# A nanobody against a tetratricopeptide repeat protein

The starting design is a nanobody modelled against the helices of a tetratricopeptide repeat-containing protein from Micromonospora haikouensis. All structures and binding outcomes here are predictions, with no measured affinities behind them.

Target, possibly one domain of the protein: MYLNRTLRLVPTTKVRDRATYVIRRASAQAQLGEADHAASLLAEAIPLIREAPSERNLRRVVRARQRLPFTKIDPRARALDAQLATLGA

Starting nanobody: QVQLVESGGGLVQAGGSLRLSCAASGSVSSDDTMGWYRQAPGKERELVAAIYGSFLTRYADSVKGRFTISRDNAKNTVYLQMNSLKPEDTAVYYCNFRRSRGWGGDTEEDDYWGKGTPVTVSS

This is the structural model for those sequences.
């Protein structure tokens, strides 16, 4: 609840920049082998991308997800992929 | 290096259908983003539809429900099925391919465009 209200009060450019930052952190964690932490960060980025849409951030979050070492049936992958799909259409 | 060749454009009456194809040659992955953009005279180029790897598709509001993007990975080809065409859909349609290298946060993107295929929808 509070995070949603805070995001609504922040200028769109700052929300977009925060999404970029969170995705970059996720990528760094993935490169270090911290796959669970990376997935959690990508999940945090998705509502930010929804609030401040950016084609570049959309491509970034998809690419970072592609690099995660989860099989498609892994519960972590399925949960994250369901969230990613909400950015479509 | 990637080359993109569009086909399927032409003249069609309003209410009709066309299917655009974009064949990619070179090193292309099913993980890459591919899409269709269009540009009408006097207007900026706009996104029509895109496929982001295997995860999602997006459409411009003006074409939702009428246009469908799909990909055949074996042929490295992306399609745009355009139904219920309107005069407002008249434009040059461009295929786009984007490849992000690296891990997603720090990646450079390779960006390729086709030459375009004109579509004219007459009333």

Numbering runs sequentially along each chain, without an antibody scheme. Of the binder's three recognition loops, CDR1 touches target Arg59 and Gln66. CDR2 lies across target Glu55, Leu58, Val62 and Leu87, while CDR3 meets target Arg59 and Arg63 and reaches the helix bearing Ser27. Every replacement is in the binder.

## CDR2 and the tip of CDR3

Problem: What do p.Leu56Thr in CDR2 and p.Gly102Asn in CDR3 do?

Solution: Computed binding goes down sharply. Binder Leu56 normally rests against target Leu87 and Gly88, and the Gly102 backbone hydrogen-bonds to target Arg63. The mutant cannot be placed reliably, so its contacts offer no explanation.

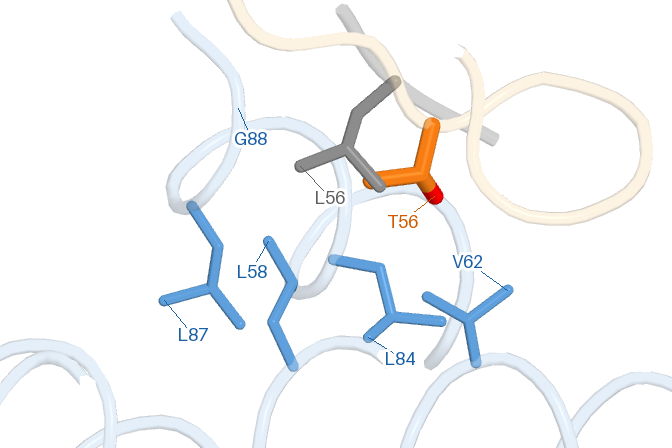
The p.Leu56Thr site beside target Leu58, Val62 and Leu87, with the old side chain gray, the new one orange and target residues blue. Here and below, any dashes link polar atoms that lie close in one sampled model; only those that persist from model to model count as bonds in the text.

Problem: How does the starting design take p.Thr57Asp with p.Arg101Ser?

Solution: The modelled interaction gets weaker. Asp57 lacks the backbone hydrogen bond from Thr57 to target Ala89. Arg101 only grazes the target, but nearby binder Gly102 and Trp103 lose backbone bonds in the mutant, suggesting that CDR3 shifts.

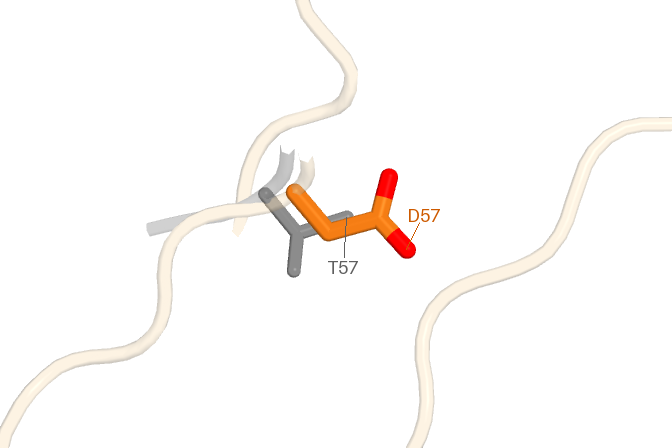
The p.Thr57Asp site, with no target residue near enough to draw.

Problem: What about p.Arg98Val and p.Trp103Ser, both in CDR3?

Solution: The pair is predicted to strengthen binding and is carried forward. Val98 still lies against target Arg59, probably without the repulsion of two neighbouring positive charges. Ser103 gives up tryptophan's packing against target Ala30, Gln31 and Arg67, while binder Ser54 gains a backbone hydrogen bond to target Gln66. Neither replacement can be credited alone.

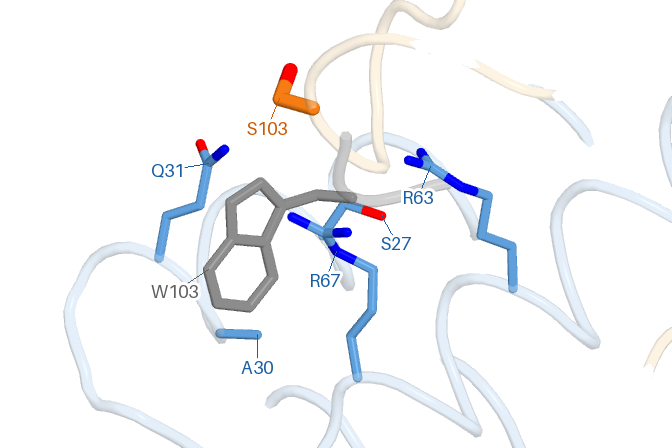
The p.Trp103Ser site with target Ser27, Ala30, Gln31 and Arg67.

## Around target Glu55, Val62 and Gln66

Problem: How do the CDR2 replacements p.Phe55Trp and p.Leu56Pro compare with the best design so far?

Solution: The modelled interaction gets much weaker. Trp55 leaves target Arg65 and Asp81 for a hydrophobic patch including Val62 and Leu87, where Leu56 previously sits. Pro56 makes no lasting contact, and binder Ser54 loses its backbone bond. Proline's rigid backbone may distort the loop.

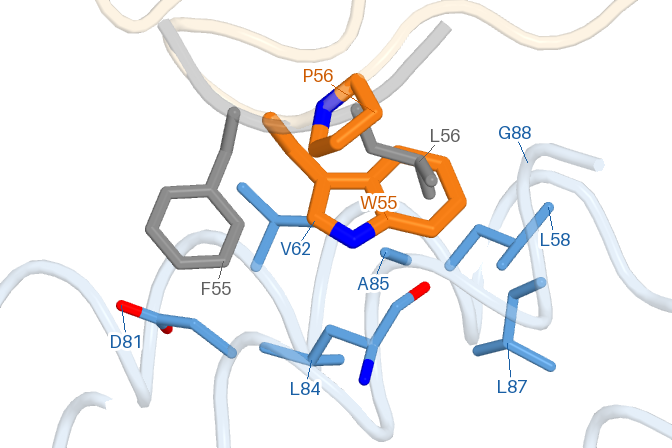
Replacements p.Phe55Trp and p.Leu56Pro with target Leu58, Val62, Leu84 and Leu87.

Problem: What follows from p.Gly53Asn in CDR2 with p.Arg101Tyr?

Solution: Computed binding goes down. Asn53 reaches target Val62, but binder Leu56 loses that contact and Ser54 loses its bond to target Gln66. Tyr101, like arginine, only brushes target Arg63, so crowding in CDR2 seems the likelier cause.

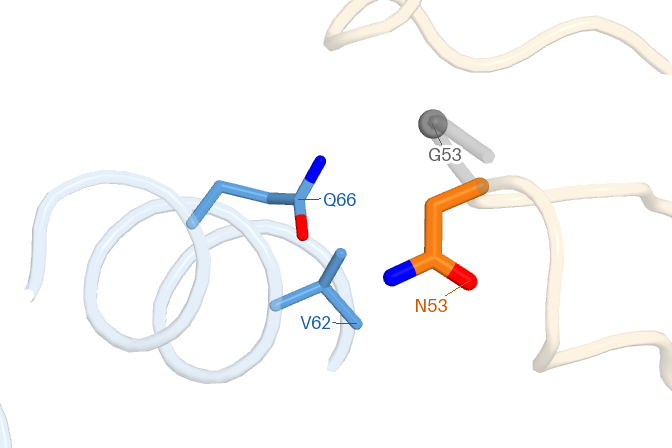
The p.Gly53Asn site with target Val62 and Gln66.

Problem: What happens with p.Arg58Tyr in CDR2 and p.Asp106Glu in CDR3?

Solution: They are predicted to weaken binding. Binder Arg58 gives up its salt bridge to target Glu55, and binder Asp106 its bridge to target Arg24. Their successors hardly touch the target. Binder Tyr52 also lets go of Glu55, and a new hydrogen bond there from binder Tyr37 apparently cannot compensate.

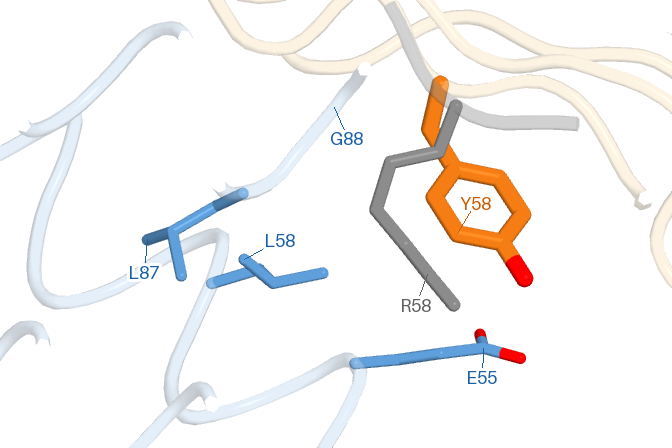
The p.Arg58Tyr site with target Glu55, Leu58 and Leu87.

Problem: How does p.Phe55Arg with p.Arg58Phe fare?

Solution: Computed binding goes down steeply. Arg55 forms a salt bridge with target Asp81 but sits near target Arg65, whose like charge may offset the gain. Uncharged Phe58 cannot pair with target Glu55, and binder Tyr52 again loses its hold there.

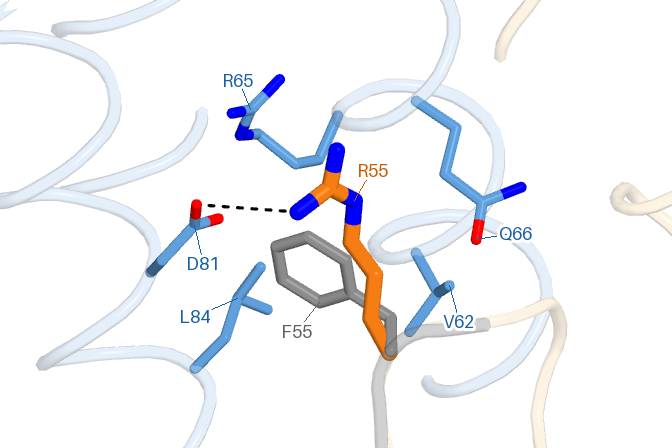
The p.Phe55Arg site with target Val62, Arg65, Gln66 and Asp81.

Problem: And if p.Arg58Tyr comes with p.Gly104Arg in CDR3?

Solution: The modelled interaction gets weaker. Arg104 adds a hydrogen bond to target Gln31, but Tyr58 has no steady partner and binder Tyr52 parts from target Glu55. This recurring loss suggests that binder Arg58 helps seat CDR2, though it is never replaced alone.

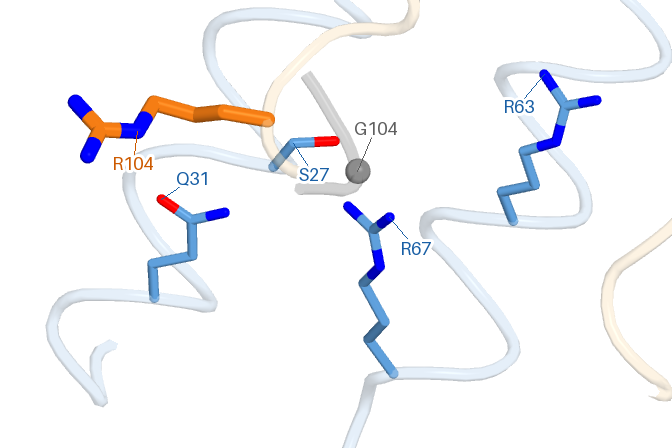
The p.Gly104Arg site with target Ser27, Gln31 and Arg63.

Problem: What comes of p.Asp31Ser in CDR1 with p.Gly53Phe?

Solution: This mutant is predicted to weaken binding. Ser31 loses only a glancing contact with target Gln66. Phe53 lies against target Val62, Arg63 and Gln66, yet the binder's Ser54 bond disappears and Leu56 leaves target Leu87. The ring may displace its neighbours.

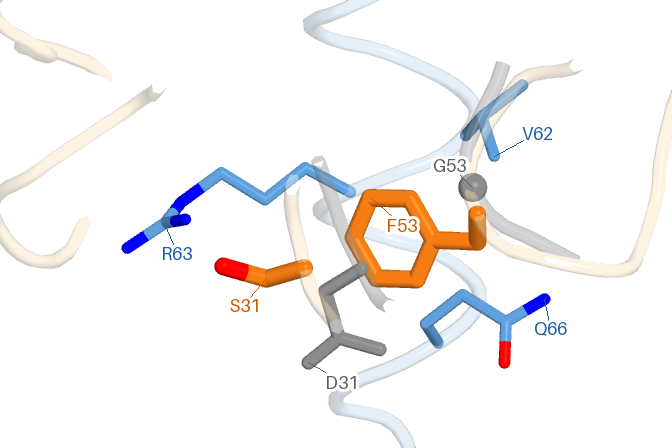
Replacements p.Gly53Phe and p.Asp31Ser with target Val62, Arg63 and Gln66.

Problem: What is the effect of p.Gly53His with p.Thr107Lys in CDR3?

Solution: Computed binding goes down a long way. His53 meets target Val62 and Arg63, with the same losses at binder Ser54 and Leu56. Lys107 forfeits threonine's backbone bond to target Arg56 and its packing against target Arg63; a positive charge probably suits these arginines poorly.

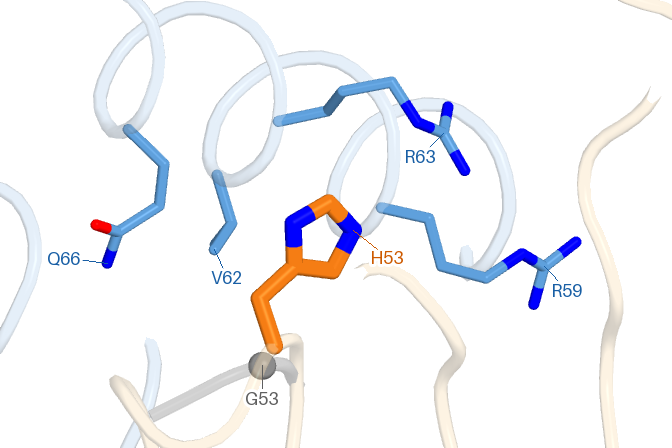
The p.Gly53His site with target Arg59, Val62, Arg63 and Gln66.

Problem: How does CDR2 respond to p.Gly53Asn with p.Phe55Ser?

Solution: The modelled interaction gets weaker. Small, polar Ser55 loses phenylalanine's contacts with target Arg65, Asp81 and Leu84. Asn53 again touches target Val62 as the binder's Ser54 bond breaks. The best design so far still carries only p.Arg98Val and p.Trp103Ser.

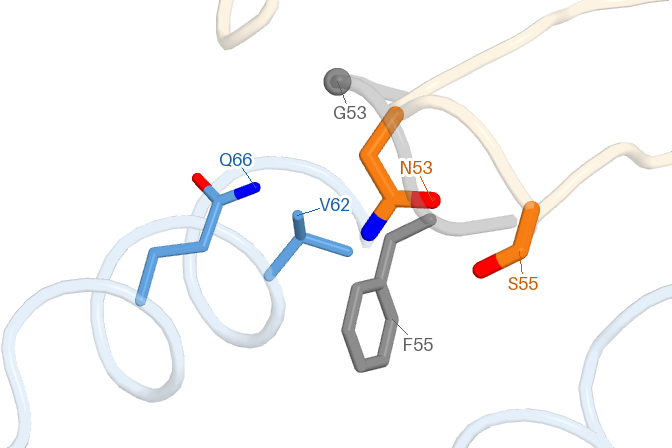
Replacements p.Phe55Ser and p.Gly53Asn near target Val62 and Gln66, with the old binder laid onto the new pose.

## The loops along the target's arginine-rich helix

Problem: What do p.Thr107Val and p.Asp111Glu do in CDR3?

Solution: Computed binding goes up, and both are kept. Val107, similar in shape to threonine, stays against target Arg63 but drops the backbone bond to target Arg56. Position 111 has no lasting contact either way. Binder Ser30 and Thr57 gain backbone bonds to target Gln66 and Ala89 respectively, so the benefit may be indirect; local contacts do not explain it.

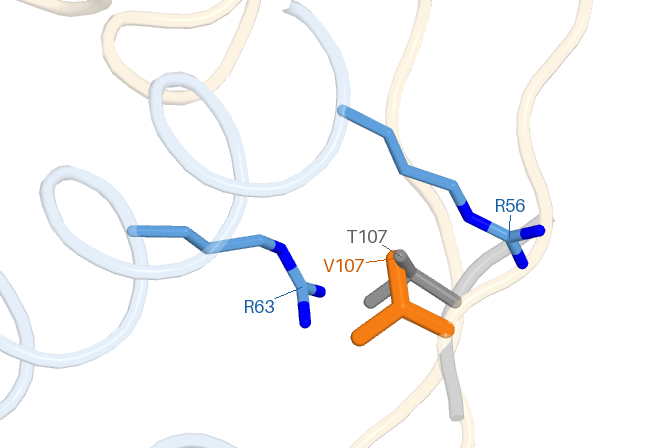
The p.Thr107Val site with target Arg56 and Arg63.

Problem: What about p.Tyr52Arg in CDR2 with p.Val107Pro?

Solution: They are predicted to weaken binding greatly. Binder Tyr52 normally hydrogen-bonds to target Glu55 and lies across Leu58, Arg59 and Val62. Arginine there might repel target Arg59, and proline might bend CDR3 away from target Arg63, but without a dependable pose these remain guesses.

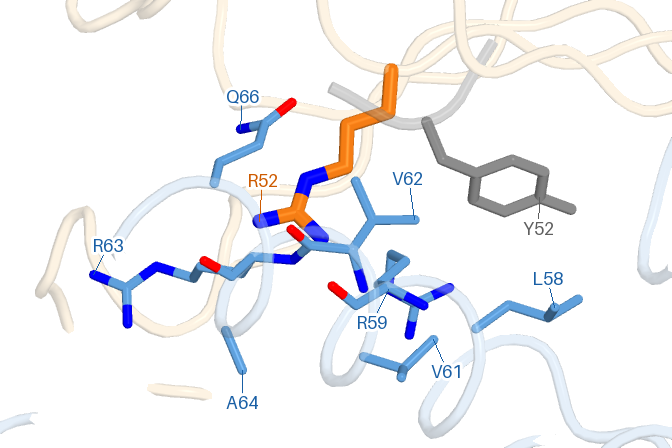
The p.Tyr52Arg site near target Leu58, Arg59 and Val62, with the mutant laid onto the earlier design's pose.

Problem: How does p.Phe55Leu with p.Glu108Ala in CDR3 turn out?

Solution: The modelled interaction gets stronger, making this the best design so far. Leu55 trades target Asp81 and Leu84 for Val62, Arg65 and Gln66, adding a backbone bond to Gln66. The smaller hydrophobic side chain may fit this helix better. Position 108 has no steady contact before or after, but neighbouring Val107 gains a backbone bond to target Arg60, so either replacement could contribute.

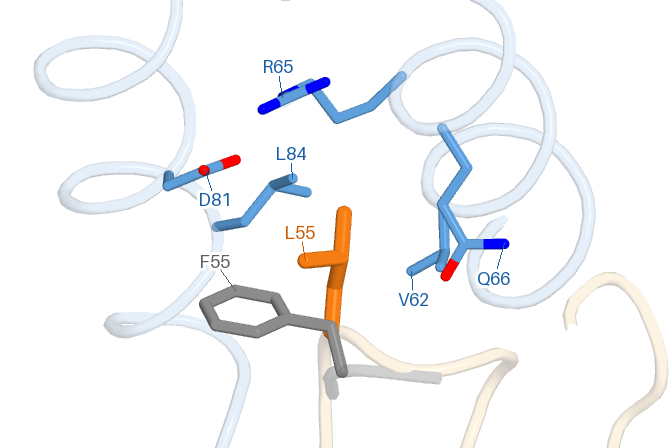
The p.Phe55Leu site with target Val62, Arg65, Gln66, Asp81 and Leu84.

Problem: What follows from p.Ser100Tyr and p.Ser103His in CDR3?

Solution: Computed binding stays about level, and neither is kept. Tyr100 retains serine's contact with target Arg63, reaches Arg60 and hydrogen-bonds to the Arg59 backbone. His103 gains a backbone bond to target Arg67. However, binder Asp31 loses its salt bridge to Arg67 and binder Val107 leaves Arg63, perhaps cancelling the gains.

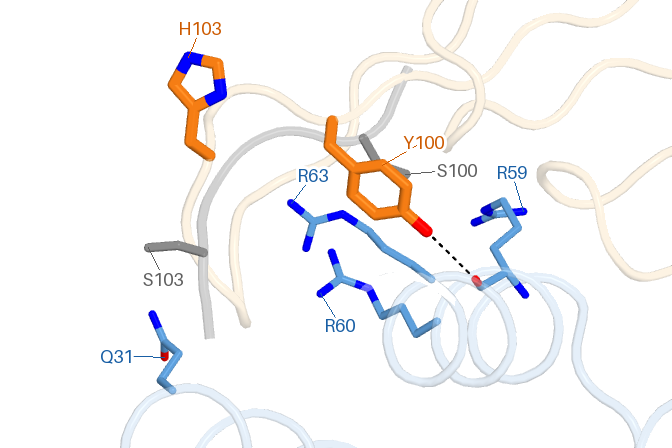
Replacements p.Ser100Tyr and p.Ser103His with target Gln31, Arg59, Arg60 and Arg63.

Problem: What happens with p.Gly53Lys in CDR2 and p.Gly105Lys in CDR3?

Solution: The modelled interaction gets far weaker. Lys53 presses against target Val62 and Gln66, while binder Ser30, Asp31 and Ser54 lose hydrogen bonds to Gln66. Lys105 keeps glycine's backbone bond to target Arg24 but brings a positive charge close, probably adding repulsion.

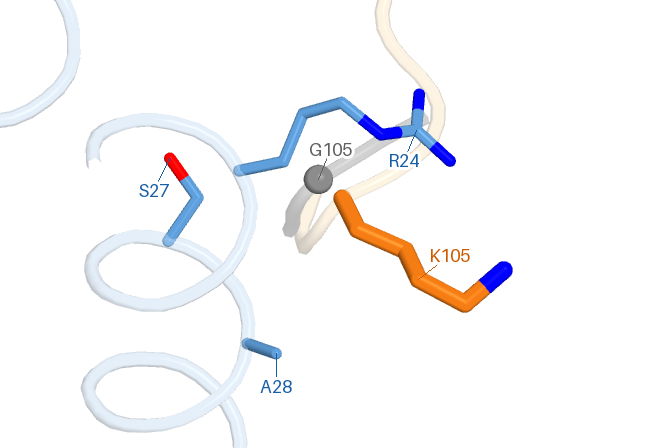
The p.Gly105Lys site with target Arg24, Ser27 and Ala28.

## The whole interface

The best design overall carries p.Phe55Leu, p.Arg98Val, p.Trp103Ser, p.Thr107Val, p.Glu108Ala and p.Asp111Glu. Its computed binding is far stronger than the starting design's, and its interface is predicted with confidence.

Final nanobody: QVQLVESGGGLVQAGGSLRLSCAASGSVSSDDTMGWYRQAPGKERELVAAIYGSLLTRYADSVKGRFTISRDNAKNTVYLQMNSLKPEDTAVYYCNFVRSRGSGGDVAEDEYWGKGTPVTVSS

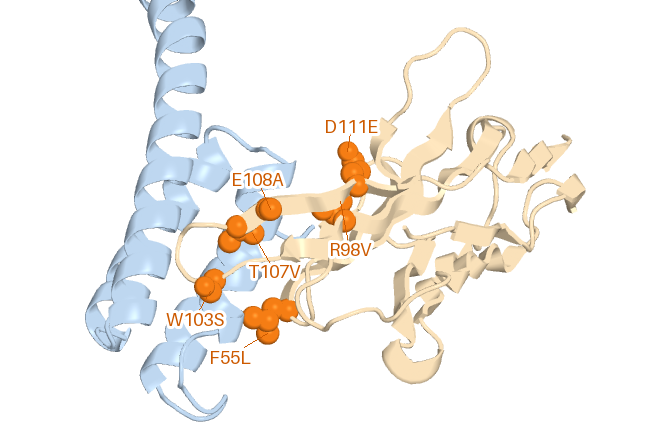
The final complex, with the target pale blue, the binder pale orange and side chains that differ from the start as orange spheres.

In CDR2, the predictions favor tyrosine at 52 to bond with target Glu55, leucines at 55 and 56 around target Val62, and arginine at 58, which ends up against target Leu58 and bonded to the Leu87 backbone. They also favor glycine at 53: every side chain tried there accompanies loss of the binder's Ser54 bond to target Gln66, a residue that binder Ser30, Asp31 and Leu55 also hold.

In CDR3, they favor compact, uncharged residues such as Val98 and Val107 against the target's arginines, supported by backbone hydrogen bonds. Binder Glu109 and Asp31 in CDR1 supply salt bridges. Since all replacements come in pairs, individual effects remain inferences, but the predictions argue against positive charges beside target arginines, aromatic rings at binder position 58, prolines at 56 or 107, and added bulk that costs existing hydrogen bonds.